# Editing a minibinder against a formylmethanofuran dehydrogenase subunit E domain

The target is a formylmethanofuran dehydrogenase subunit E domain-containing protein from unclassified Theionarchaea.

Target sequence: MNLPDSFIQQAKAFHGHLGPYLVLGLRMGLLAKNTLNGDPFTLKAEIHTQKTPPWSCILDGIQFSSGCTLGKGNIQVQEDNDIYGIFYKDSQTVKIEIKKEILDSIPHIPREELESYALQLATQKDKDLFDVIS

Starting minibinder: QPPPPTEADARFLMHQTAKRLRAGELEPGTERKARRILAKYPSPEAAQEDVAAKARRGTLTPEELELLAEIDQALRQS

Co-folded model of the target and the binder:
């Protein structure tokens, strides 16, 4: 699934820059919303991540694409070394976890290449980015 | 030492428990635990909500903790 360029640019404007964790969050939130047929008022999320940048940047992506936001109270964050989201709508749930090889690759990307790498993540298949259990 | 499951973890794992029980995908010991726990509730959805609430309050029973851990482990191996 490919993110439209305009959506990516709107998210970049919201967040302040375009990095890999922002894009991973955009992809995770959209996948969750589509999997559960959710909308910003029925979907809920608990996101596991380290609460500091760069990992916490995933939260901006998830909020932007899923409509689960702190302001509406339908997103919660749990400090964790693993990065995954549990999303639910009524009794239906999905767990979406970033693949370890993706997480292990990011520290090796030169700083000046992080934006182009993020754009590559925007075009990869969901199965290459995430482990999904619904 | 793994932390206890969060409310969201427990909600997810109970959903998976009910799903796998219906599909006949649980090991016999895990299946017995799942059936005992679910039998206390009028529906799998009610069990899911109550077990999630217990996780939030920190009041999961040892059998509930064992079930959730076994389901989590099975999911990591599949």
């Amino acid at each position: 699934m490919n993110l439209p360029d305009s959506f990516i640019q709107q998210a970049k404007a919201f967040h302040g820059h375009l990095g890999p964790y922002l894009v991973l969050g955009l992809r995770m939130g959209l996948l969750a919303k589509n999997t559960l047929n959710g909308d910003p008022f029925t979907l809920k999320a608990e996101i596991h991540t380290q609460k500091t940048p760069p990992w916490s940047c995933i939260l901006d992506g998830i909020q932007f694409s899923s409509g689960c936001t702190l302001g509406k109270g339908n997103i919660q964050v749990q400090e964790d070394n693993d990065i995954y989201g549990i999303f639910y709508k009524d009794s239906q749930t999905v767990k979406i976890e970033i693949k370890k090889e993706i997480l292990d690759s990011i520290p090796h990307i030169p700083r000046e290449e992080l934006e182009s790498y993020a754009l590559q993540l925007a075009t990869q298949k969901d199965k290459d980015l995430f482990d999904v259990i619904s | 030492q793994p932390p206890p499951p969060t409310e969201a973890d427990a909600r997810f794992l109970m959903h998976q428990t009910a799903k796998r029980l219906r599909a006949g995908e649980l090991e016999p010991g895990t299946e017995r635990k799942a059936r005992r726990i679910l039998a206390k509730y009028p529906s799998p959805e009610a069990a899911q909500e109550d077990v999630a609430a217990k996780a939030r309050r920190g009041t999961l029973t040892p059998e509930e903790l064992e079930l959730l851990a076994e389901i989590d482990q099975a999911l990591r191996q599949s």

Every structure and binding outcome described here was computed, not measured.

## Around target S91 and E46

The first mutant, Q48→V in binder helix 3, was disfavored by the calculation. Glutamine had rested against target S91 and hydrogen-bonded to its backbone. Valine's side chain cannot form that bond, and the mutant could not be placed reliably on the target.

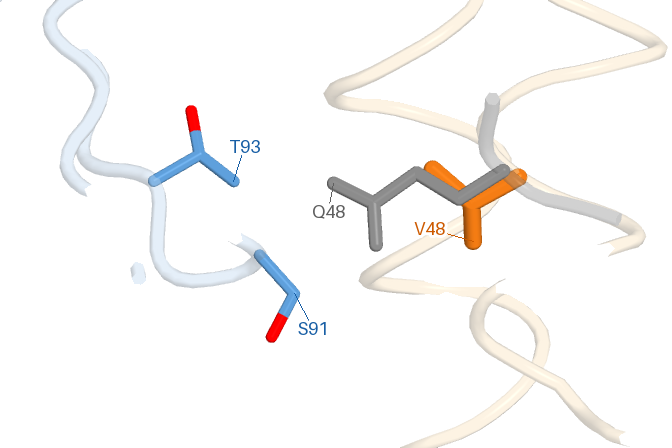
Binder edit Q48→V near target S91 and T93, with the old side chain gray, the new one orange and target residues blue. These views use one predicted model apiece and draw its polar contacts as dashes; the text goes by what most predictions agree on, which may be fewer bonds.

With D9→E in binder helix 1, predicted affinity increased, and the edit was carried forward. Like aspartate, the longer glutamate hydrogen-bonded to target Y84, lay against I86 and sat near the like-charged E46. Binder H15 traded a hydrogen bond with target T93 for one with the S91 backbone, and binder L75 left target I133. These shifts did not clearly explain the gain.

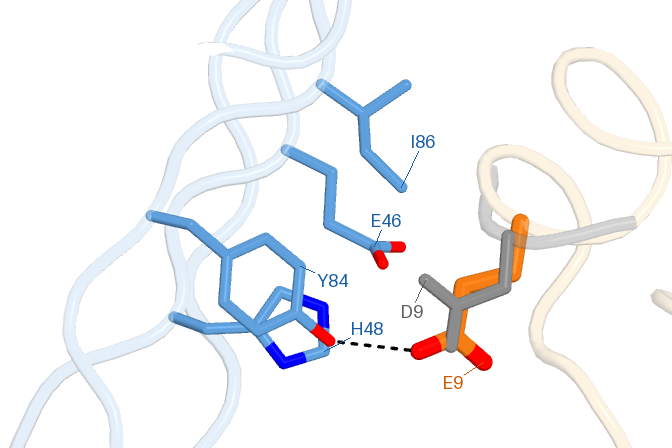
Binder edit D9→E with target E46, H48, Y84 and I86.

Added to this new best design, Q48→V weakened the modelled interaction. Valine still touched target S91 but lacked the backbone hydrogen bond, suggesting that nonpolar contact alone was insufficient there.

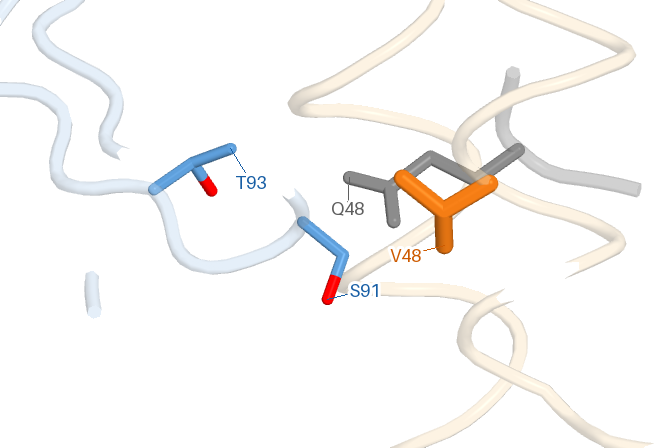
Binder edit Q48→V beside target S91 and T93.

## Target Y88 and the neighboring loop

R11→V in helix 1 left predicted affinity about the same and was not kept. Arginine had lain against target Y88 and T93, whereas valine reached only Y88. Binder H15 gained contact with T93, perhaps compensating, while binder E9 lost its hydrogen bond to target Y84.

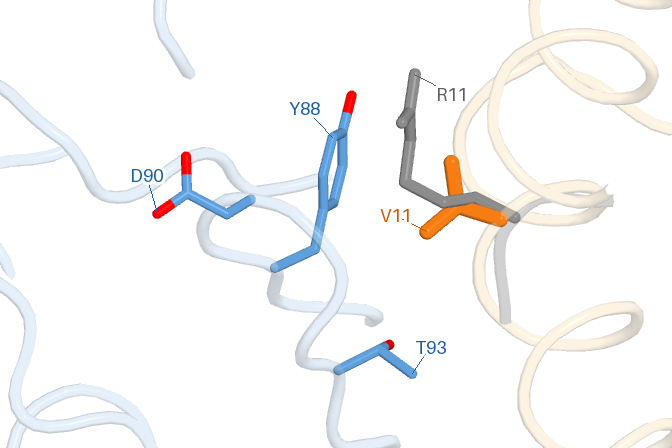
Binder edit R11→V with target Y88, D90 and T93.

The calculation disfavored A8→L, also in helix 1. Alanine had touched target E46 and I86, and leucine extended this to K44, A45 and Y88. Binder R11 gained a hydrogen bond to Y88 but left T93, and binder H15 lost its bond to the target S91 backbone. Those losses may have outweighed the wider coverage.

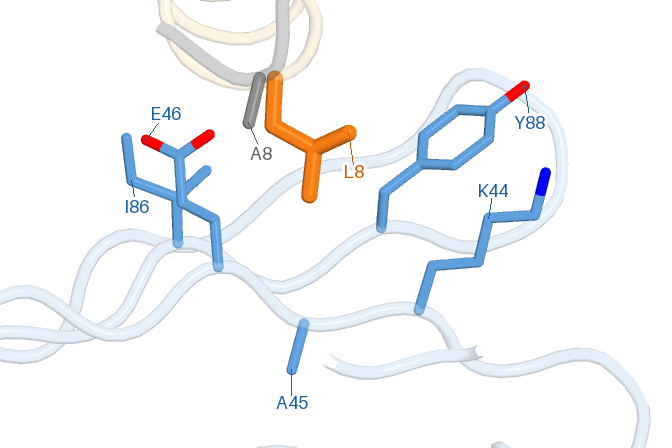
Binder edit A8→L with target K44, A45, E46, I86 and Y88.

Predicted affinity decreased with Q48→Y. Despite its size and hydroxyl group, tyrosine only grazed target S91 and did not replace glutamine's hydrogen bond. Binder H15 also lost its bond to S91 and settled against target T93, which binder R11 no longer touched.

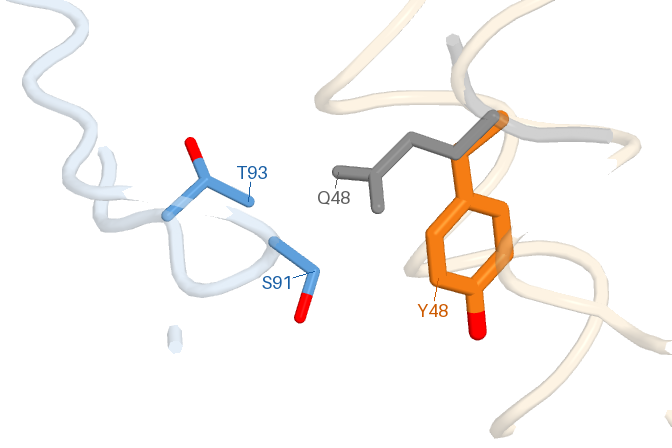
Binder edit Q48→Y near target S91 and T93.

## Polar positions on three binder helices

Q73→H in helix 4 made no appreciable difference to the modelled interaction. Neither side chain made lasting contact with the target, which probably explained the indifference, and Q73 stayed.

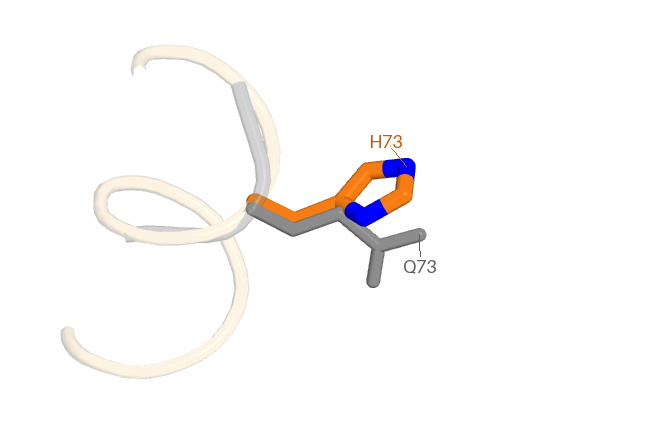
Binder edit Q73→H, with no target residue close enough to draw.

The calculation was similarly neutral toward E45→Q in helix 3, and the edit was dropped. Both side chains leaned on target S91, so the negative charge appeared to matter little.

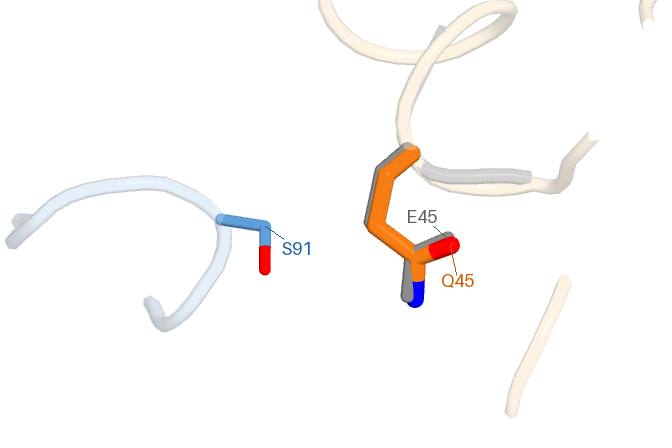
Binder edit E45→Q beside target S91.

With E9→L, predicted affinity held roughly steady, so E9 remained. Leucine preserved the contact with target I86 while removing both the hydrogen bond to Y84 and the negative charge near E46. A lost bond and a relieved repulsion may have cancelled out.

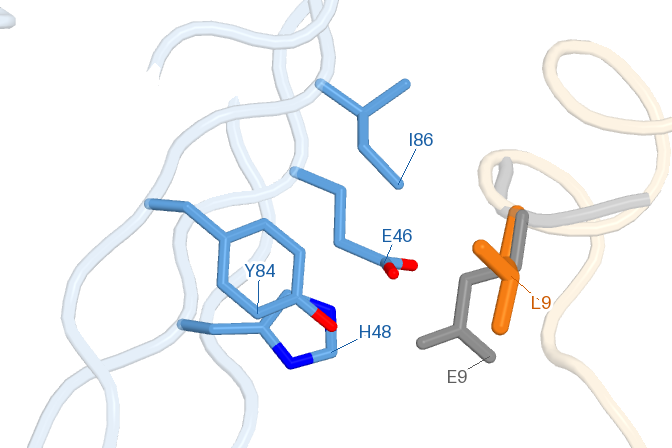
Binder edit E9→L with target E46, H48, Y84 and I86.

## The target's S91–T93 turn and C terminus

H15→Q in helix 1 made the modelled interaction weaker. In the best design so far, histidine hydrogen-bonded to the backbone of target S91. Glutamine instead nestled against T93, bonding to both its backbone and its side chain. These reasonable-looking contacts did not account for the decline.

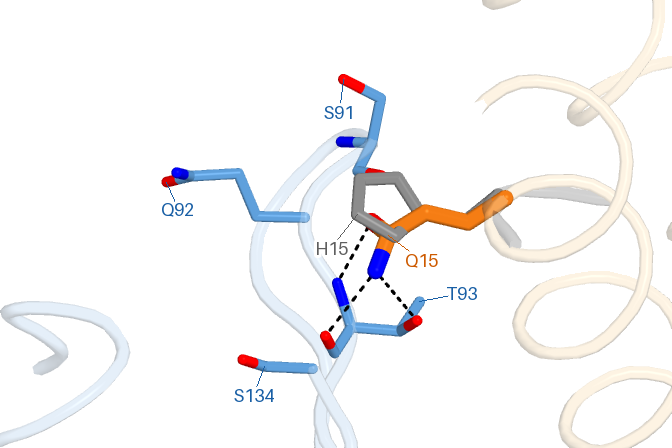
Binder edit H15→Q with target S91, Q92, T93 and S134.

At the next binder position, Q16→P was strongly disfavored by the calculation. Glutamine had hydrogen-bonded to the backbone of the target's last residue, S134, and the mutant yielded no dependable bound arrangement. Proline cannot supply that bond and, lacking a backbone NH, may also have distorted helix 1.

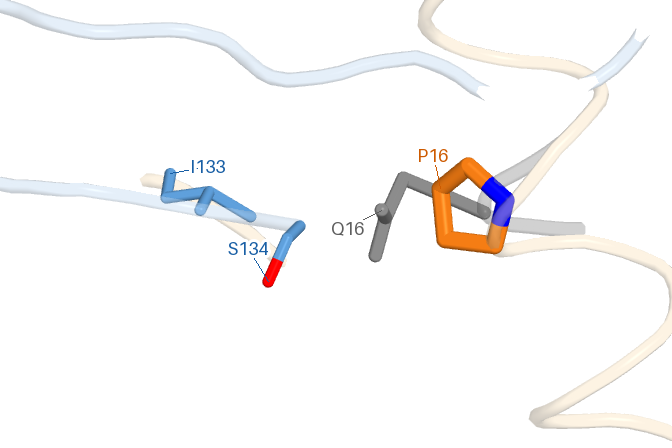
Binder edit Q16→P laid onto the earlier design's pose, near target I133 and S134.

Predicted affinity also fell sharply with Q16→K, and again the binder's position was uncertain. Lysine suits helices, so helix disruption could hardly explain both results. Glutamine's neutral amide may have fitted near target S134 in a way that neither replacement could.

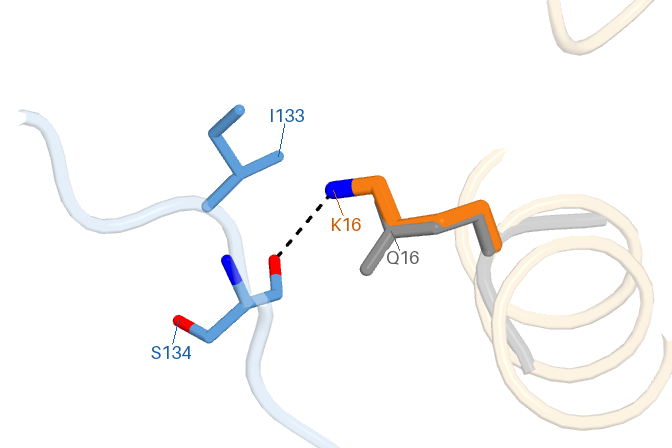
Binder edit Q16→K near target I133 and S134.

The modelled interaction got weaker with Q48→A. The short side chain had no stable contact with the target, giving up both the packing and the hydrogen bond at S91. Binder H15 also displaced binder R11 as a contact of target T93. Small, branched and aromatic replacements had now all fallen short of glutamine.

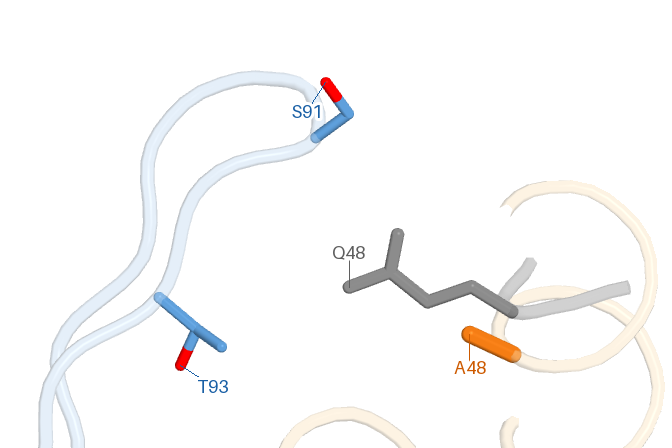
Binder edit Q48→A near target S91 and T93.

## The strand surface around target I86 and Y88

A8→M was favored by the calculation and joined D9→E in the best design so far. Methionine went beyond alanine's contacts with target E46 and I86 to reach K44, A45 and Y88, and binder R11 traded contact with T93 for a hydrogen bond to Y88. Leucine had done all of this too. With methionine, however, binder H15 replaced its lost S91 bond with bonds to the backbone and side chain of target T93. The flexible, unbranched chain may have covered the strands while letting its neighbors settle more comfortably.

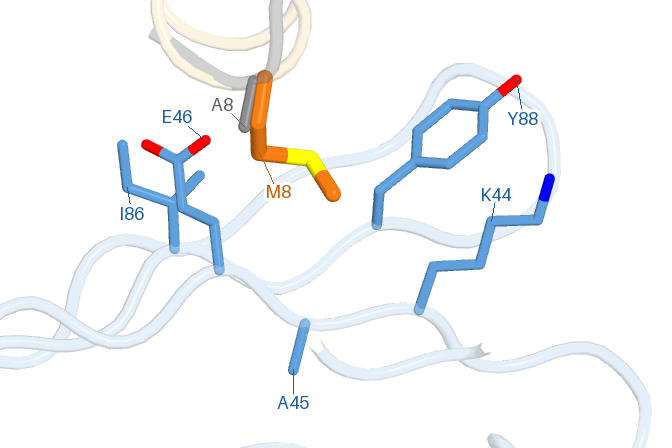
Binder edit A8→M with target K44, A45, E46, I86 and Y88.

On this background, R11→M greatly decreased predicted affinity. Methionine lost arginine's hydrogen bond to target Y88 but lay against both Y88 and T93, and binder M8 gained contact with target F87. Binder H15 lost its packing and hydrogen bonds at T93, possibly because the new side chain competed for that spot.

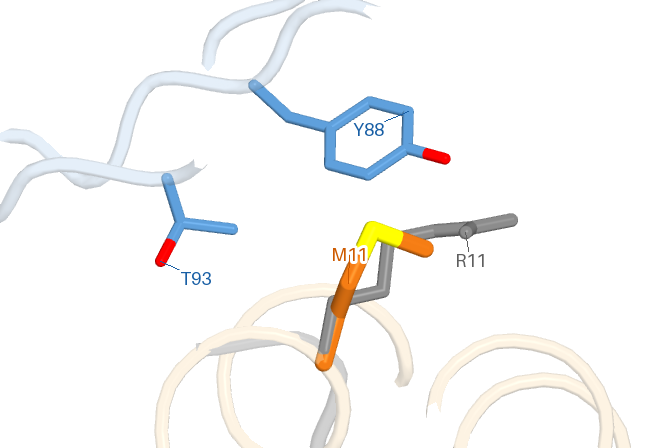
Binder edit R11→M with target Y88 and T93.

R11→V, neutral earlier, now made the modelled interaction much weaker. Valine touched target Y88 without hydrogen-bonding to it, and binder H15 lost its bonds to T93 and its contact with Q92. A new salt bridge between binder R76 and target D82 evidently did not compensate. The same edit could thus fare differently once a neighbor had changed.

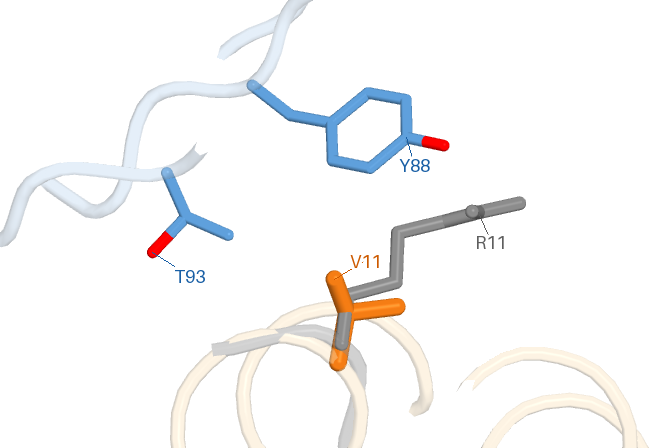
Binder edit R11→V with target Y88 and T93.

Predicted affinity decreased when Q48→V was added to the best design so far. Valine made no persistent contact with the target, and binder H15 again lost its T93 bonds and Q92 contact. Extra packing of binder M8 on target F87 and binder F12 on target V94 did not offset the losses.

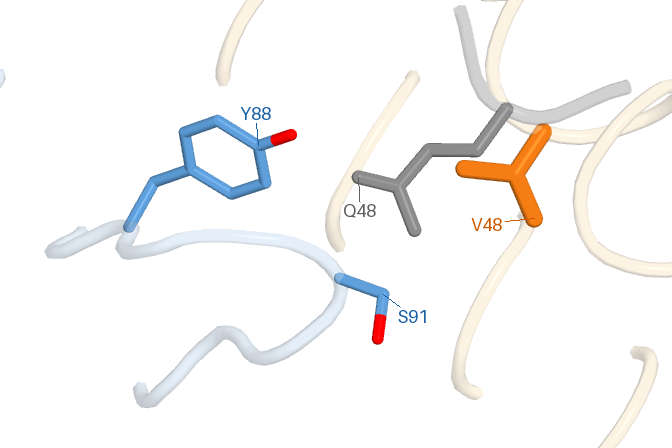
Binder edit Q48→V near target Y88 and S91.

R11→L strengthened the modelled interaction and was kept. Leucine stayed against target Y88 without arginine's hydrogen bond, so losing that bond was unlikely to be the whole problem for methionine and valine. Unlike them, leucine left the bonds between binder H15 and target T93 intact. It probably offered a nonpolar partner of suitable size and shape for the tyrosine ring.

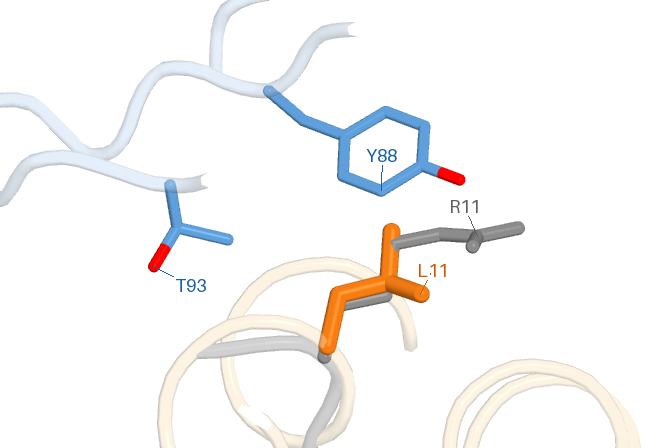
Binder edit R11→L with target Y88 and T93.

## The assembled interface

The overall best design carried A8→M/D9→E/R11→L. Its predicted affinity was far higher than that of the starting design, and its interface was modelled with confidence.

Final minibinder: QPPPPTEMEALFLMHQTAKRLRAGELEPGTERKARRILAKYPSPEAAQEDVAAKARRGTLTPEELELLAEIDQALRQS

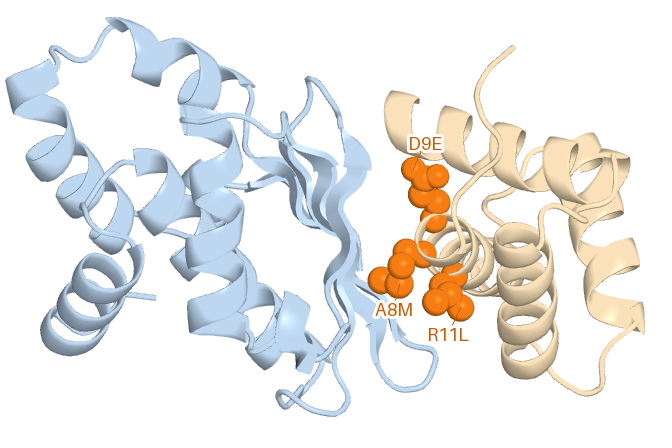
The final complex, with the target pale blue, the binder pale orange and the side chains that differ from the start as orange spheres.

The predictions favored a nonpolar face on binder helix 1, laid across the target's strands. That meant flexible methionine at position 8, spanning target K44 to E46 and I86 to Y88, and leucine at 11 against Y88. Binder F12, never varied, covered target I86, T93, K95 and I133. At binder position 9, beside target I86, glutamate was preferred to aspartate, and leucine did about as well.

Around that face, the predictions favored particular polar side chains: histidine at binder position 15, bonding to target Q92 and T93, and glutamine at 48, bonding to the S91 backbone. Glutamine was also preferred at 16, although its bond to target S134 was absent from the final model. Binder T6 and K19, both untested, added hydrogen bonds to target E46 and S134, respectively. Positions 45 and 73 each tolerated the substitution tried.

The calculations argued against proline or lysine at binder position 16, glutamine at 15, leucine at 8, and alanine, valine or tyrosine at 48. With M8 present, they also disfavored methionine or valine at 11, both of which cost H15 its hydrogen bonds to target T93.